The target was an HxlR family transcriptional regulator from Nocardia.

Target sequence: MSPNIDPEELFADCRIRTGAELFSHRWDMVVLAALHDGPHRRSELRERVGELSDKSLTETLRRLTGFGLITSHRFAERPPRVEYELTVLGMSLLDGPVRALGRWMYEHGAALADAVDPAGKESQLW

Starting minibinder sequence: SEARRKRIEILSIAAEARIAFALYVYEEAMRRAGRPSPRIRRIIDRLLEIAAELLESVRRELQ

Predicted complex (target, then binder):
């Protein structure tokens, strides 16, 4: 019996395959994260990421563009300038569950601390 | 420095994404089959290997 022939099982397999393609390349999420603060040129991405080869960056940018997670904009200058930026979908990946715990603590941590220590004294545990 | 702090943030986000997806894959495998198949185990292993490498880079930046 083939475990993934059911249409719903096949759909789940496609999601696993698609996610594997996105998340199993070392640089894809790294480059996405490097664009979190705004658009950047190719050379700036190289600097921000570090140990990334030109070939790997080219392949990464092509995959991310193909997924619709980034887009490019060409400025008609001399020499020509191309910048990459996150799409709405790309931003949603970075701002979603990946950073959720930190965001929750940023928003609610003070209220949580007040509930534990209303007098403002801090625990010596931390 | 500011550049070092940004690199740590970038690498940490990338590592967290792999760990989160690995857990998603594991949960799907358990829900569908009660265990991960060999192919699914390879995907999880690759994700965790990449995350471990990224986290080691973060540890070096913190030193």

All structures and binding outcomes described here came from computation, not measurement.

## Design 1: Glu16Ile

Honestly, the binder's Glu16Ile mutant looked like a large step backward in predicted binding. Glu16, on the first helix, had only grazed the target's Val98 and Arg99, yet with isoleucine there the binder could not be placed reliably. Such light contacts did not explain the loss, though a bulky, branched side chain may have fitted poorly. The starting design remained the incumbent, the best so far.

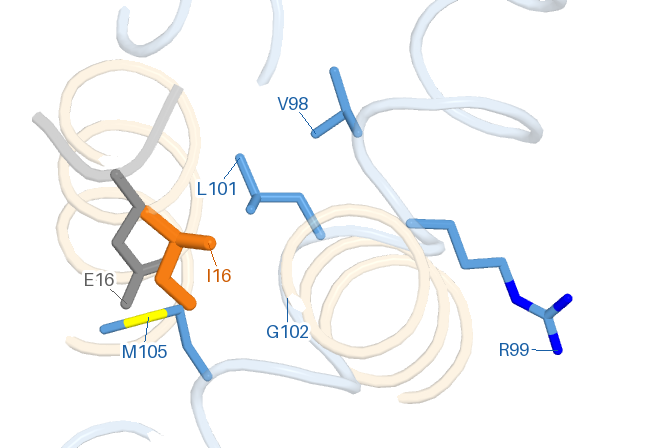
Glu16Ile near the target's Val98 and Arg99, with the old side chain gray, the new one orange and target residues blue. The close-ups each come from a single predicted structure, whose polar contacts are dashed; the text counts only contacts that most of the models share.

## Design 2: Arg7Leu + Arg32Ala + Leu47Tyr

As a result of Arg7Leu + Arg32Ala + Leu47Tyr, predicted affinity fell sharply. In the incumbent, Arg7 brushed the target's Arg48, Arg32 formed a salt bridge with its Asp13, and Leu47, on the second helix, rested against its Phe23. No dependable binding mode emerged for the variant. Removing the charge pair or crowding the target's Phe23 could each have hurt.

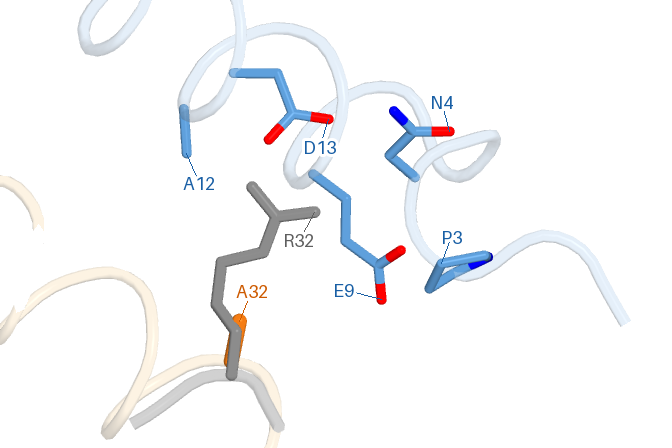
Arg32Ala near the target's Asp13, with the variant overlaid on the earlier design's pose.

## Design 3: Lys6Tyr + Glu16Arg + Ile40Thr

The Lys6Tyr + Glu16Arg + Ile40Thr variant was predicted to bind far less strongly. Lys6 had lain against the target's Arg48, so tyrosine removed a pairing of like charges, but Arg16 may have introduced another near the target's Arg99. Ile40 had only skimmed the target's Ile16. The variant's placement was too uncertain to test these ideas.

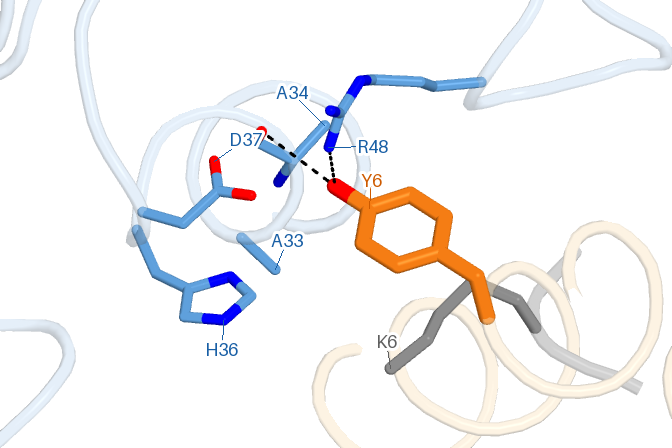
Lys6Tyr near the target's His36, Asp37 and Arg48.

## Design 4: Arg18Gln + Arg39Gln + Ser57Glu

The Arg18Gln + Arg39Gln + Ser57Glu mutant looked like a large improvement in modelled binding and became the incumbent. Arg18 had hydrogen-bonded to the backbone of the target's Phe23, His25 and Arg26. The shorter Gln18 kept the Phe23 bond and also leaned on that residue. Position 39, previously without a steady partner, now met the target's Phe11, and Glu57 formed a salt bridge with its Arg26. The binder's Glu9 also gained a hydrogen bond to the target's His36.

Shedding positive charge near the target's arginines plausibly helped, but no single mutation could claim the gain.

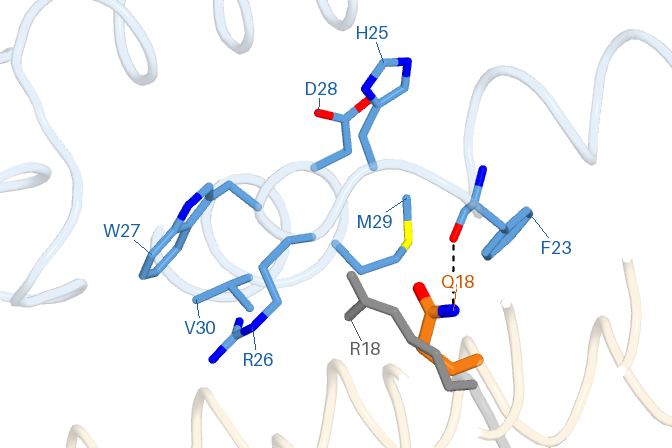
Arg18Gln beside the target's Phe23, His25, Arg26 and Met29.

## Design 5: Glu16Ser

With Glu16Ser, computed affinity increased, and this design became the incumbent. In Design 4, Glu16 had pressed against the target's Gly96, Pro97 and Val98 and hydrogen-bonded to the Val98 backbone. Serine kept only a contact with Val98. Since isoleucine had done badly here, the likeliest reading was that this mostly nonpolar patch had little room and gained nothing from a confined charge.

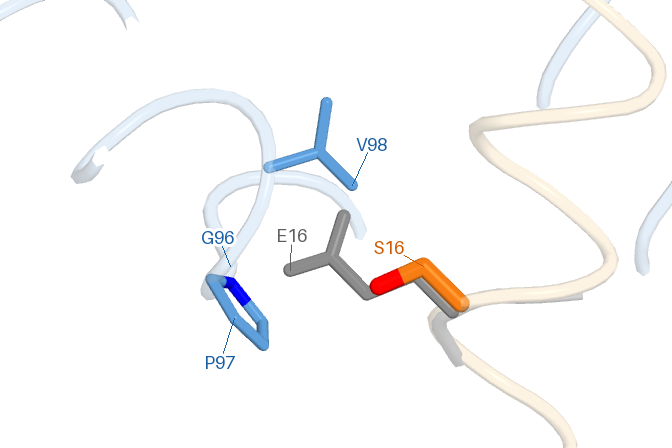
Glu16Ser beside the target's Gly96, Pro97 and Val98.

## Design 6: Glu9Leu + Ile10Thr + Leu47Ile + Leu54Phe

The Glu9Leu + Ile10Thr + Leu47Ile + Leu54Phe variant was expected to bind much more weakly. Leucine could not reproduce Glu9's hydrogen bond to the target's His36. Threonine put a hydroxyl where Ile10 had nestled among the target's Val30, Ala33, Ala34 and Arg48. The other mutations reshaped side chains facing its Phe23 and Val30. Without a trustworthy modelled complex, the blame could not be divided.

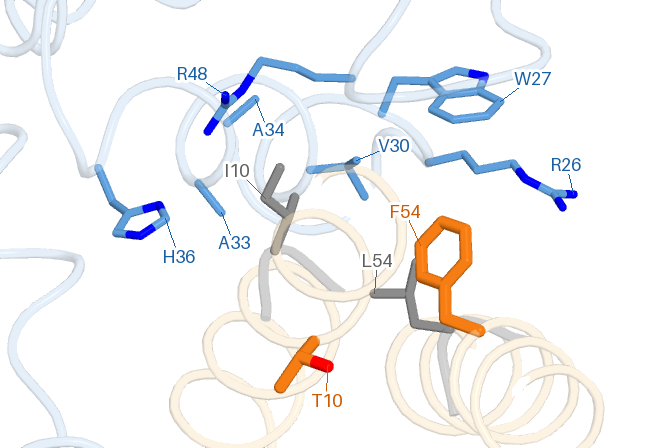
Ile10Thr and Leu54Phe near the target's Val30, Ala33 and Ala34, with the variant overlaid on the earlier pose.

## Design 7: Glu9Asp + Ile13Val + Ser16Ala + Val25Met

Honestly, Glu9Asp + Ile13Val + Ser16Ala + Val25Met looked like a major setback for predicted binding. Glu9 and Ile13 had both reached the target's His36, with Ile13 also touching its Ala33 and Leu94, and both were shortened. Ser16 lost its hydroxyl beside the target's Val98, while position 25 grew beside its Ile16. The variant found no convincing position, so chemically modest changes had proved costly together.

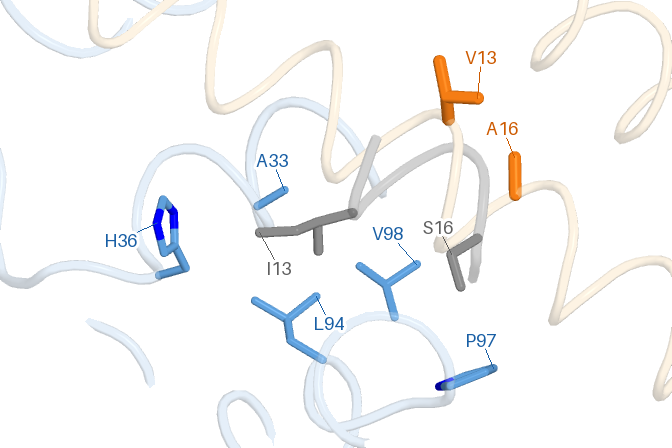
Ile13Val and Ser16Ala near the target's Ala33, His36 and Val98, with the variant overlaid on the earlier pose.

## Design 8: Ser12Leu + Gln18His + Tyr24Phe + Val58Ile

As a result of Ser12Leu + Gln18His + Tyr24Phe + Val58Ile, modelled affinity decreased. His18 preserved glutamine's contacts with the target's Phe23 and Met29, and positions 12 and 58 had no steady partner before or after. Lacking tyrosine's hydroxyl, Phe24 gave up a hydrogen bond to the target's Arg15 and settled against its Ile16. The binder's Glu9 also let go of the target's His36. These polar losses may have contributed.

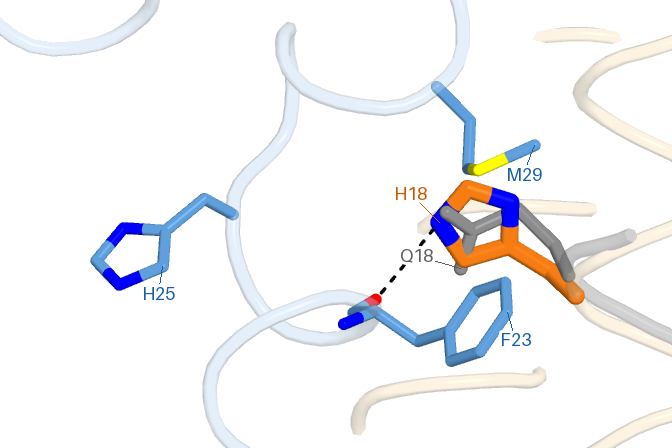
Gln18His beside the target's Phe23, His25 and Met29.

## Design 9: Ala17Leu + Tyr24Phe + Ile40Ala + Ile50Thr

The Ala17Leu + Tyr24Phe + Ile40Ala + Ile50Thr variant probably bound far less strongly, according to the prediction. Leu17 kept alanine's contact with the target's Met29 and added its Pro97, Ala40 met its Phe11, and Phe24 again traded its Arg15 for its Ile16. Thr50, however, lost isoleucine's hold on the target's Ser24 and Arg26, and Glu9 again left the target's His36. The new contacts apparently did not compensate.

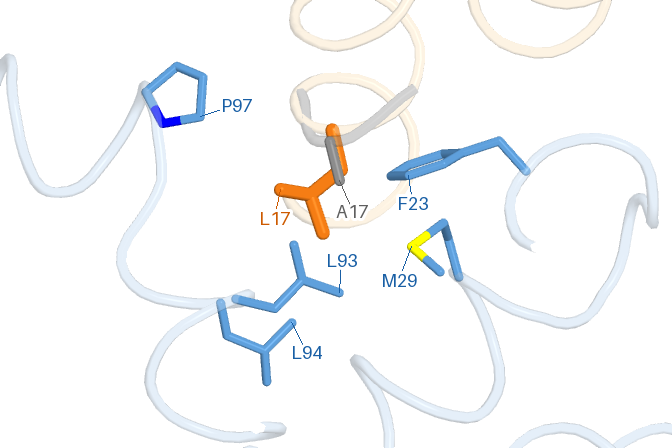
Ala17Leu beside the target's Phe23, Met29 and Pro97.

## Design 10: Val25Ala + Ile40Val + Glu53Gln

The Val25Ala + Ile40Val + Glu53Gln mutant looked like a large step backward in computed binding. Ala25 and Val40 both touched the target's Ile16, though with less nonpolar bulk to offer. Neutral Gln53 reduced a salt bridge with the target's Arg26 to a hydrogen bond, and the binder's Arg32 switched from the target's Asp13 to its Glu8. Thinner packing and weaker charge pairing were both plausible causes.

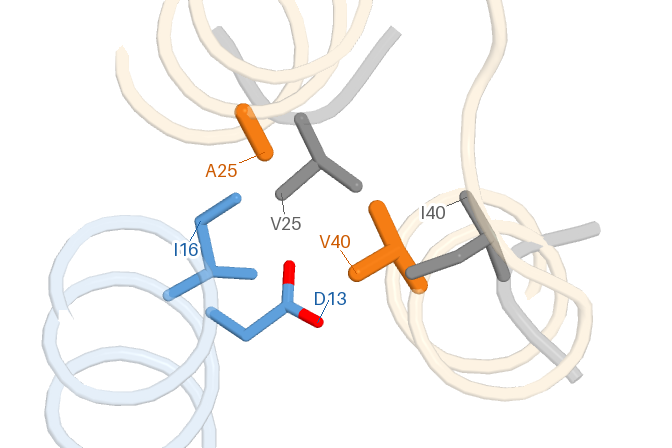
Ile40Val and Val25Ala near the target's Asp13 and Ile16.

## Design 11: Gln18Gly + Ile40Tyr + Ile50Trp

With Gln18Gly + Ile40Tyr + Ile50Trp, predicted affinity dropped steeply. Glycine, which also tends to destabilize helices, lost Gln18's hydrogen bond to the target's Phe23 backbone. Trp50 reached the target's Phe23 and Met29 and bonded to its Arg26 backbone, while Tyr40 bonded to its Asp13. The whole binder shifted, and its Arg46 came away from the target's Ser24. The large rings may have made their contacts at the expense of the overall fit.

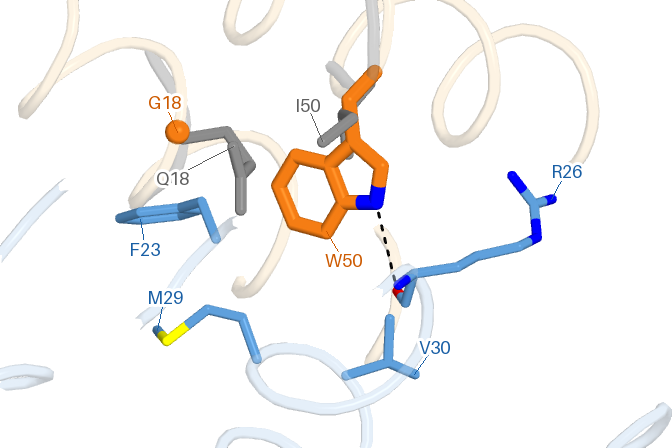
Ile50Trp and Gln18Gly near the target's Phe23, Arg26 and Met29, with the old binder overlaid on the new pose.

## Design 12: Ile50Gln

The Ile50Gln variant was predicted to bind much less strongly. Isoleucine had lain against the target's Ser24 and Arg26. Glutamine stayed on Ser24 and hydrogen-bonded to its backbone, but lost Arg26. This lone mutation suggested that a well-fitted nonpolar side chain was worth more here than a hydrogen bond, consistent with the threonine and tryptophan designs.

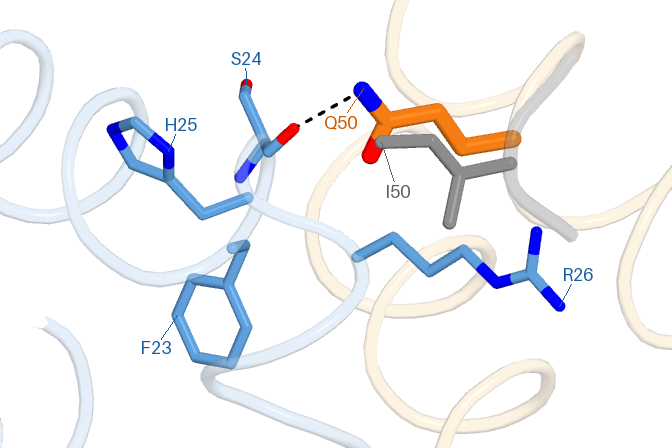
Ile50Gln beside the target's Ser24, His25 and Arg26.

## Design 13: Arg7Met + Ala14Val + Arg32Glu

Honestly, the Arg7Met + Ala14Val + Arg32Glu mutant looked far worse in predicted binding. Arg7 had been marginal, but Ala14 sat against the target's Met29 and Val30, where valine may not have fitted. Glu32 put a negative charge where arginine had paired with the target's Asp13. As in Design 2, which also replaced Arg32, no reliable complex emerged.

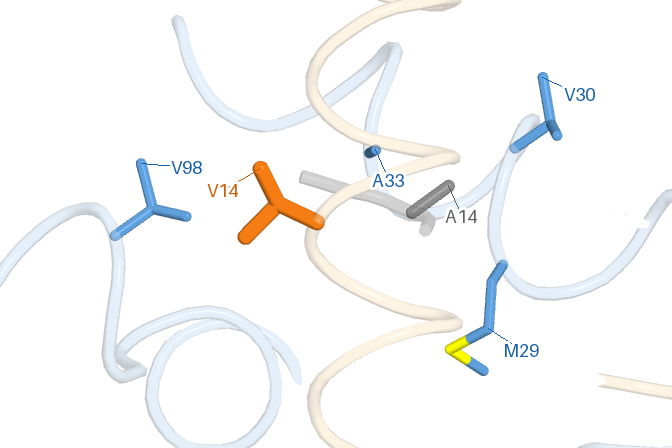
Ala14Val near the target's Met29 and Val30, with the variant overlaid on the earlier pose.

## Design 14: Tyr24Trp

After Tyr24Trp, computed affinity held about steady. Tyrosine's hydrogen bond to the target's Arg15 disappeared, and the larger ring lay against the target's Ile16. That bond was evidently replaceable, perhaps by added nonpolar contact. Design 5 remained the incumbent.

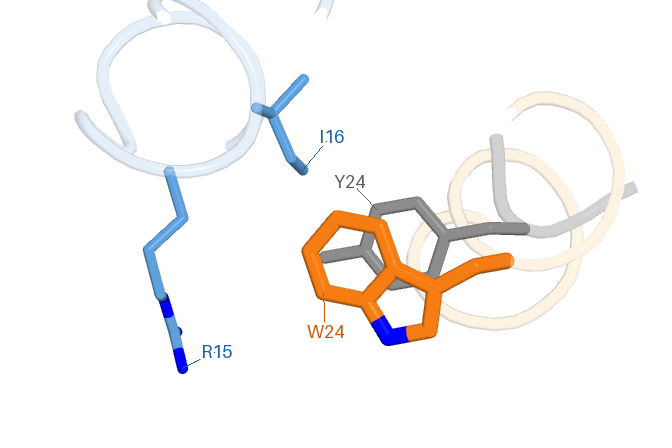
Tyr24Trp beside the target's Arg15 and Ile16.

## Design 15: Ser12Thr + Tyr24Trp + Leu47Ala + Glu57Ser

The Ser12Thr + Tyr24Trp + Leu47Ala + Glu57Ser variant was expected to bind more strongly and became the incumbent. Trp24 now covered both Arg15 and Ile16 of the target. Thr12 newly grazed the target's Val98, Ala47 kept only a faint touch on its Phe23, and Ser57 gave up the salt bridge to its Arg26. The binder's Phe21 gained the target's Ala20.

Tryptophan alone had been neutral, so the gain presumably needed at least one other mutation. A smaller residue at 47 may have let the helices settle closer.

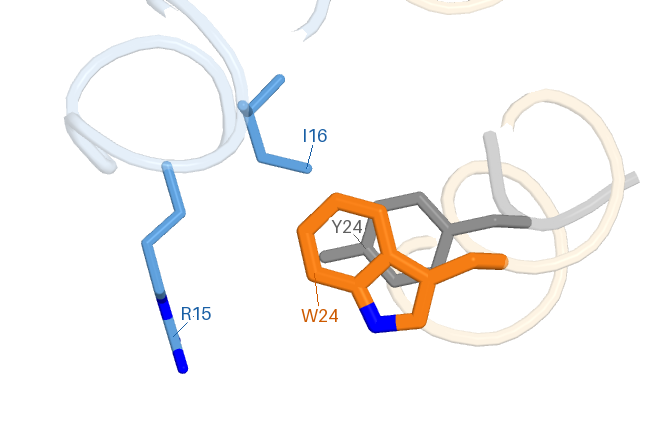
Tyr24Trp with the target's Arg15 and Ile16.

## Design 16: Leu54Ile

The Leu54Ile mutant looked like a wash in modelled binding. Both side chains rested on the target's Val30, which suggested that this spot needed nonpolar bulk but tolerated either branching pattern. The incumbent stayed.

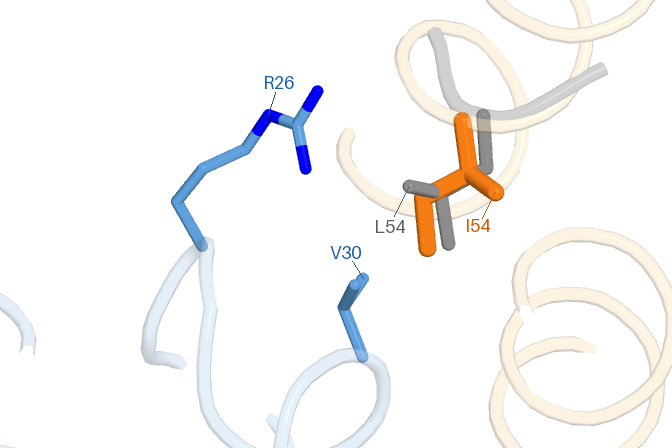
Leu54Ile near the target's Arg26 and Val30.

## Design 17: Thr12Ile + Ser16Met + Arg31Leu

As a result of Thr12Ile + Ser16Met + Arg31Leu, predicted affinity decreased. Ile12 lost threonine's light touch on the target's Val98. Met16, like serine, only skimmed the target's Pro97 and Val98, and position 31 stayed marginal at the target's N-terminus. The added hydrophobicity thus bought little, while the binder's Glu9 lost the target's His36 and Gln18 stopped leaning on its Phe23.

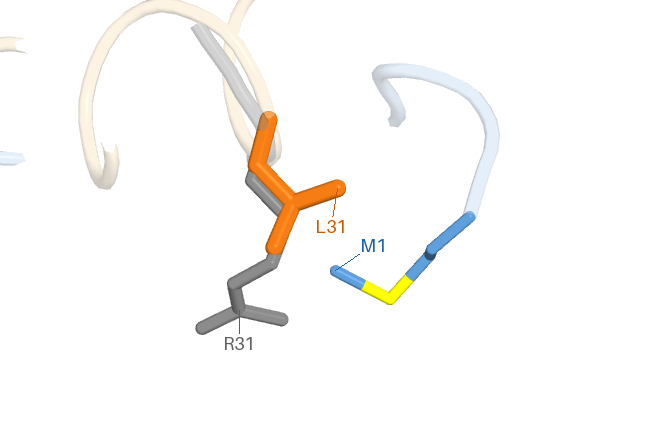
Arg31Leu near the target's Met1.

## Design 18: Leu11Val + Ile13Asn + Trp24Phe

The Leu11Val + Ile13Asn + Trp24Phe variant was predicted to bind far more weakly. Val11 no longer reached the target's Val30. Polar Asn13 made only glancing contacts where isoleucine had fitted against the target's Ala33 and His36. Phe24 kept the target's Ile16 but lost its Arg15, and Glu9 again parted from the target's His36. Smaller side chains probably loosened the fit at several points.

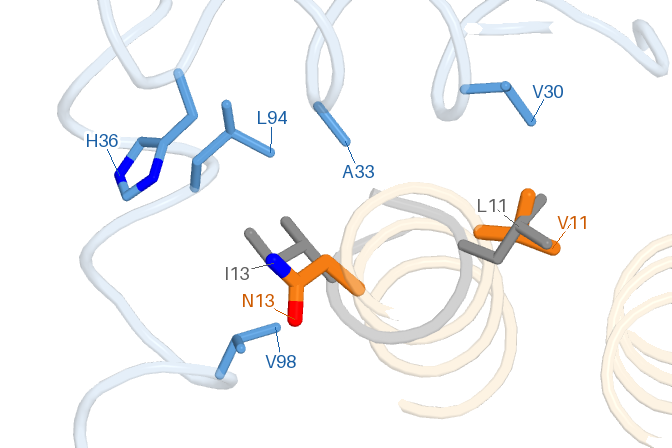
Ile13Asn and Leu11Val near the target's Val30, Ala33 and His36.

## What the predictions favored

Design 15 was the best overall, with a confidently modelled interface and far better predicted binding than the start. It carried Ser12Thr + Glu16Ser + Arg18Gln + Tyr24Trp + Arg39Gln + Leu47Ala, with position 57 back at serine.

Final sequence: SEARRKRIEILTIAASAQIAFALWVYEEAMRRAGRPSPQIRRIIDRALEIAAELLESVRRELQ

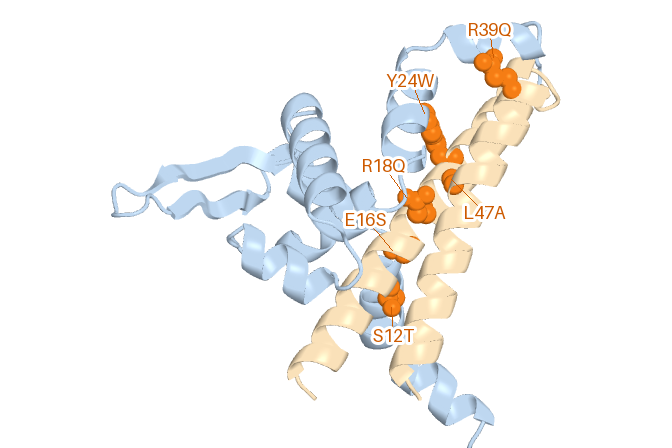
The final complex, with the target pale blue, the binder pale orange and side chains that differ from the start as orange spheres.

The predictions favored a nonpolar first-helix face, with Ile10, Leu11, Ile13, Ala14 and Ala17 covering the target's surface from Met29 to Ala34. Farther along, Phe21 met the target's Gly19, Ala20 and Phe23, and tyrosine or tryptophan at 24 met its Arg15. On the second helix, they favored isoleucine at 50 against the target's Ser24 to Arg26, and leucine or isoleucine at 54 against its Val30.

Polar residues in the best design had specific partners on the target: Glu9 with His36, Gln18 with the Phe23 backbone, Arg32 with Asp13, Arg46 with the Ser24 backbone, and Glu53 with Arg26. Small, polar serine did best at position 16.

The clearest things to avoid, each tested alone, were isoleucine at 16 and glutamine at 50. Combined mutations also argued, less directly, against polar residues at 10 or 13, extra bulk at 14 or 17, and removing the charges at 9, 32 or 53.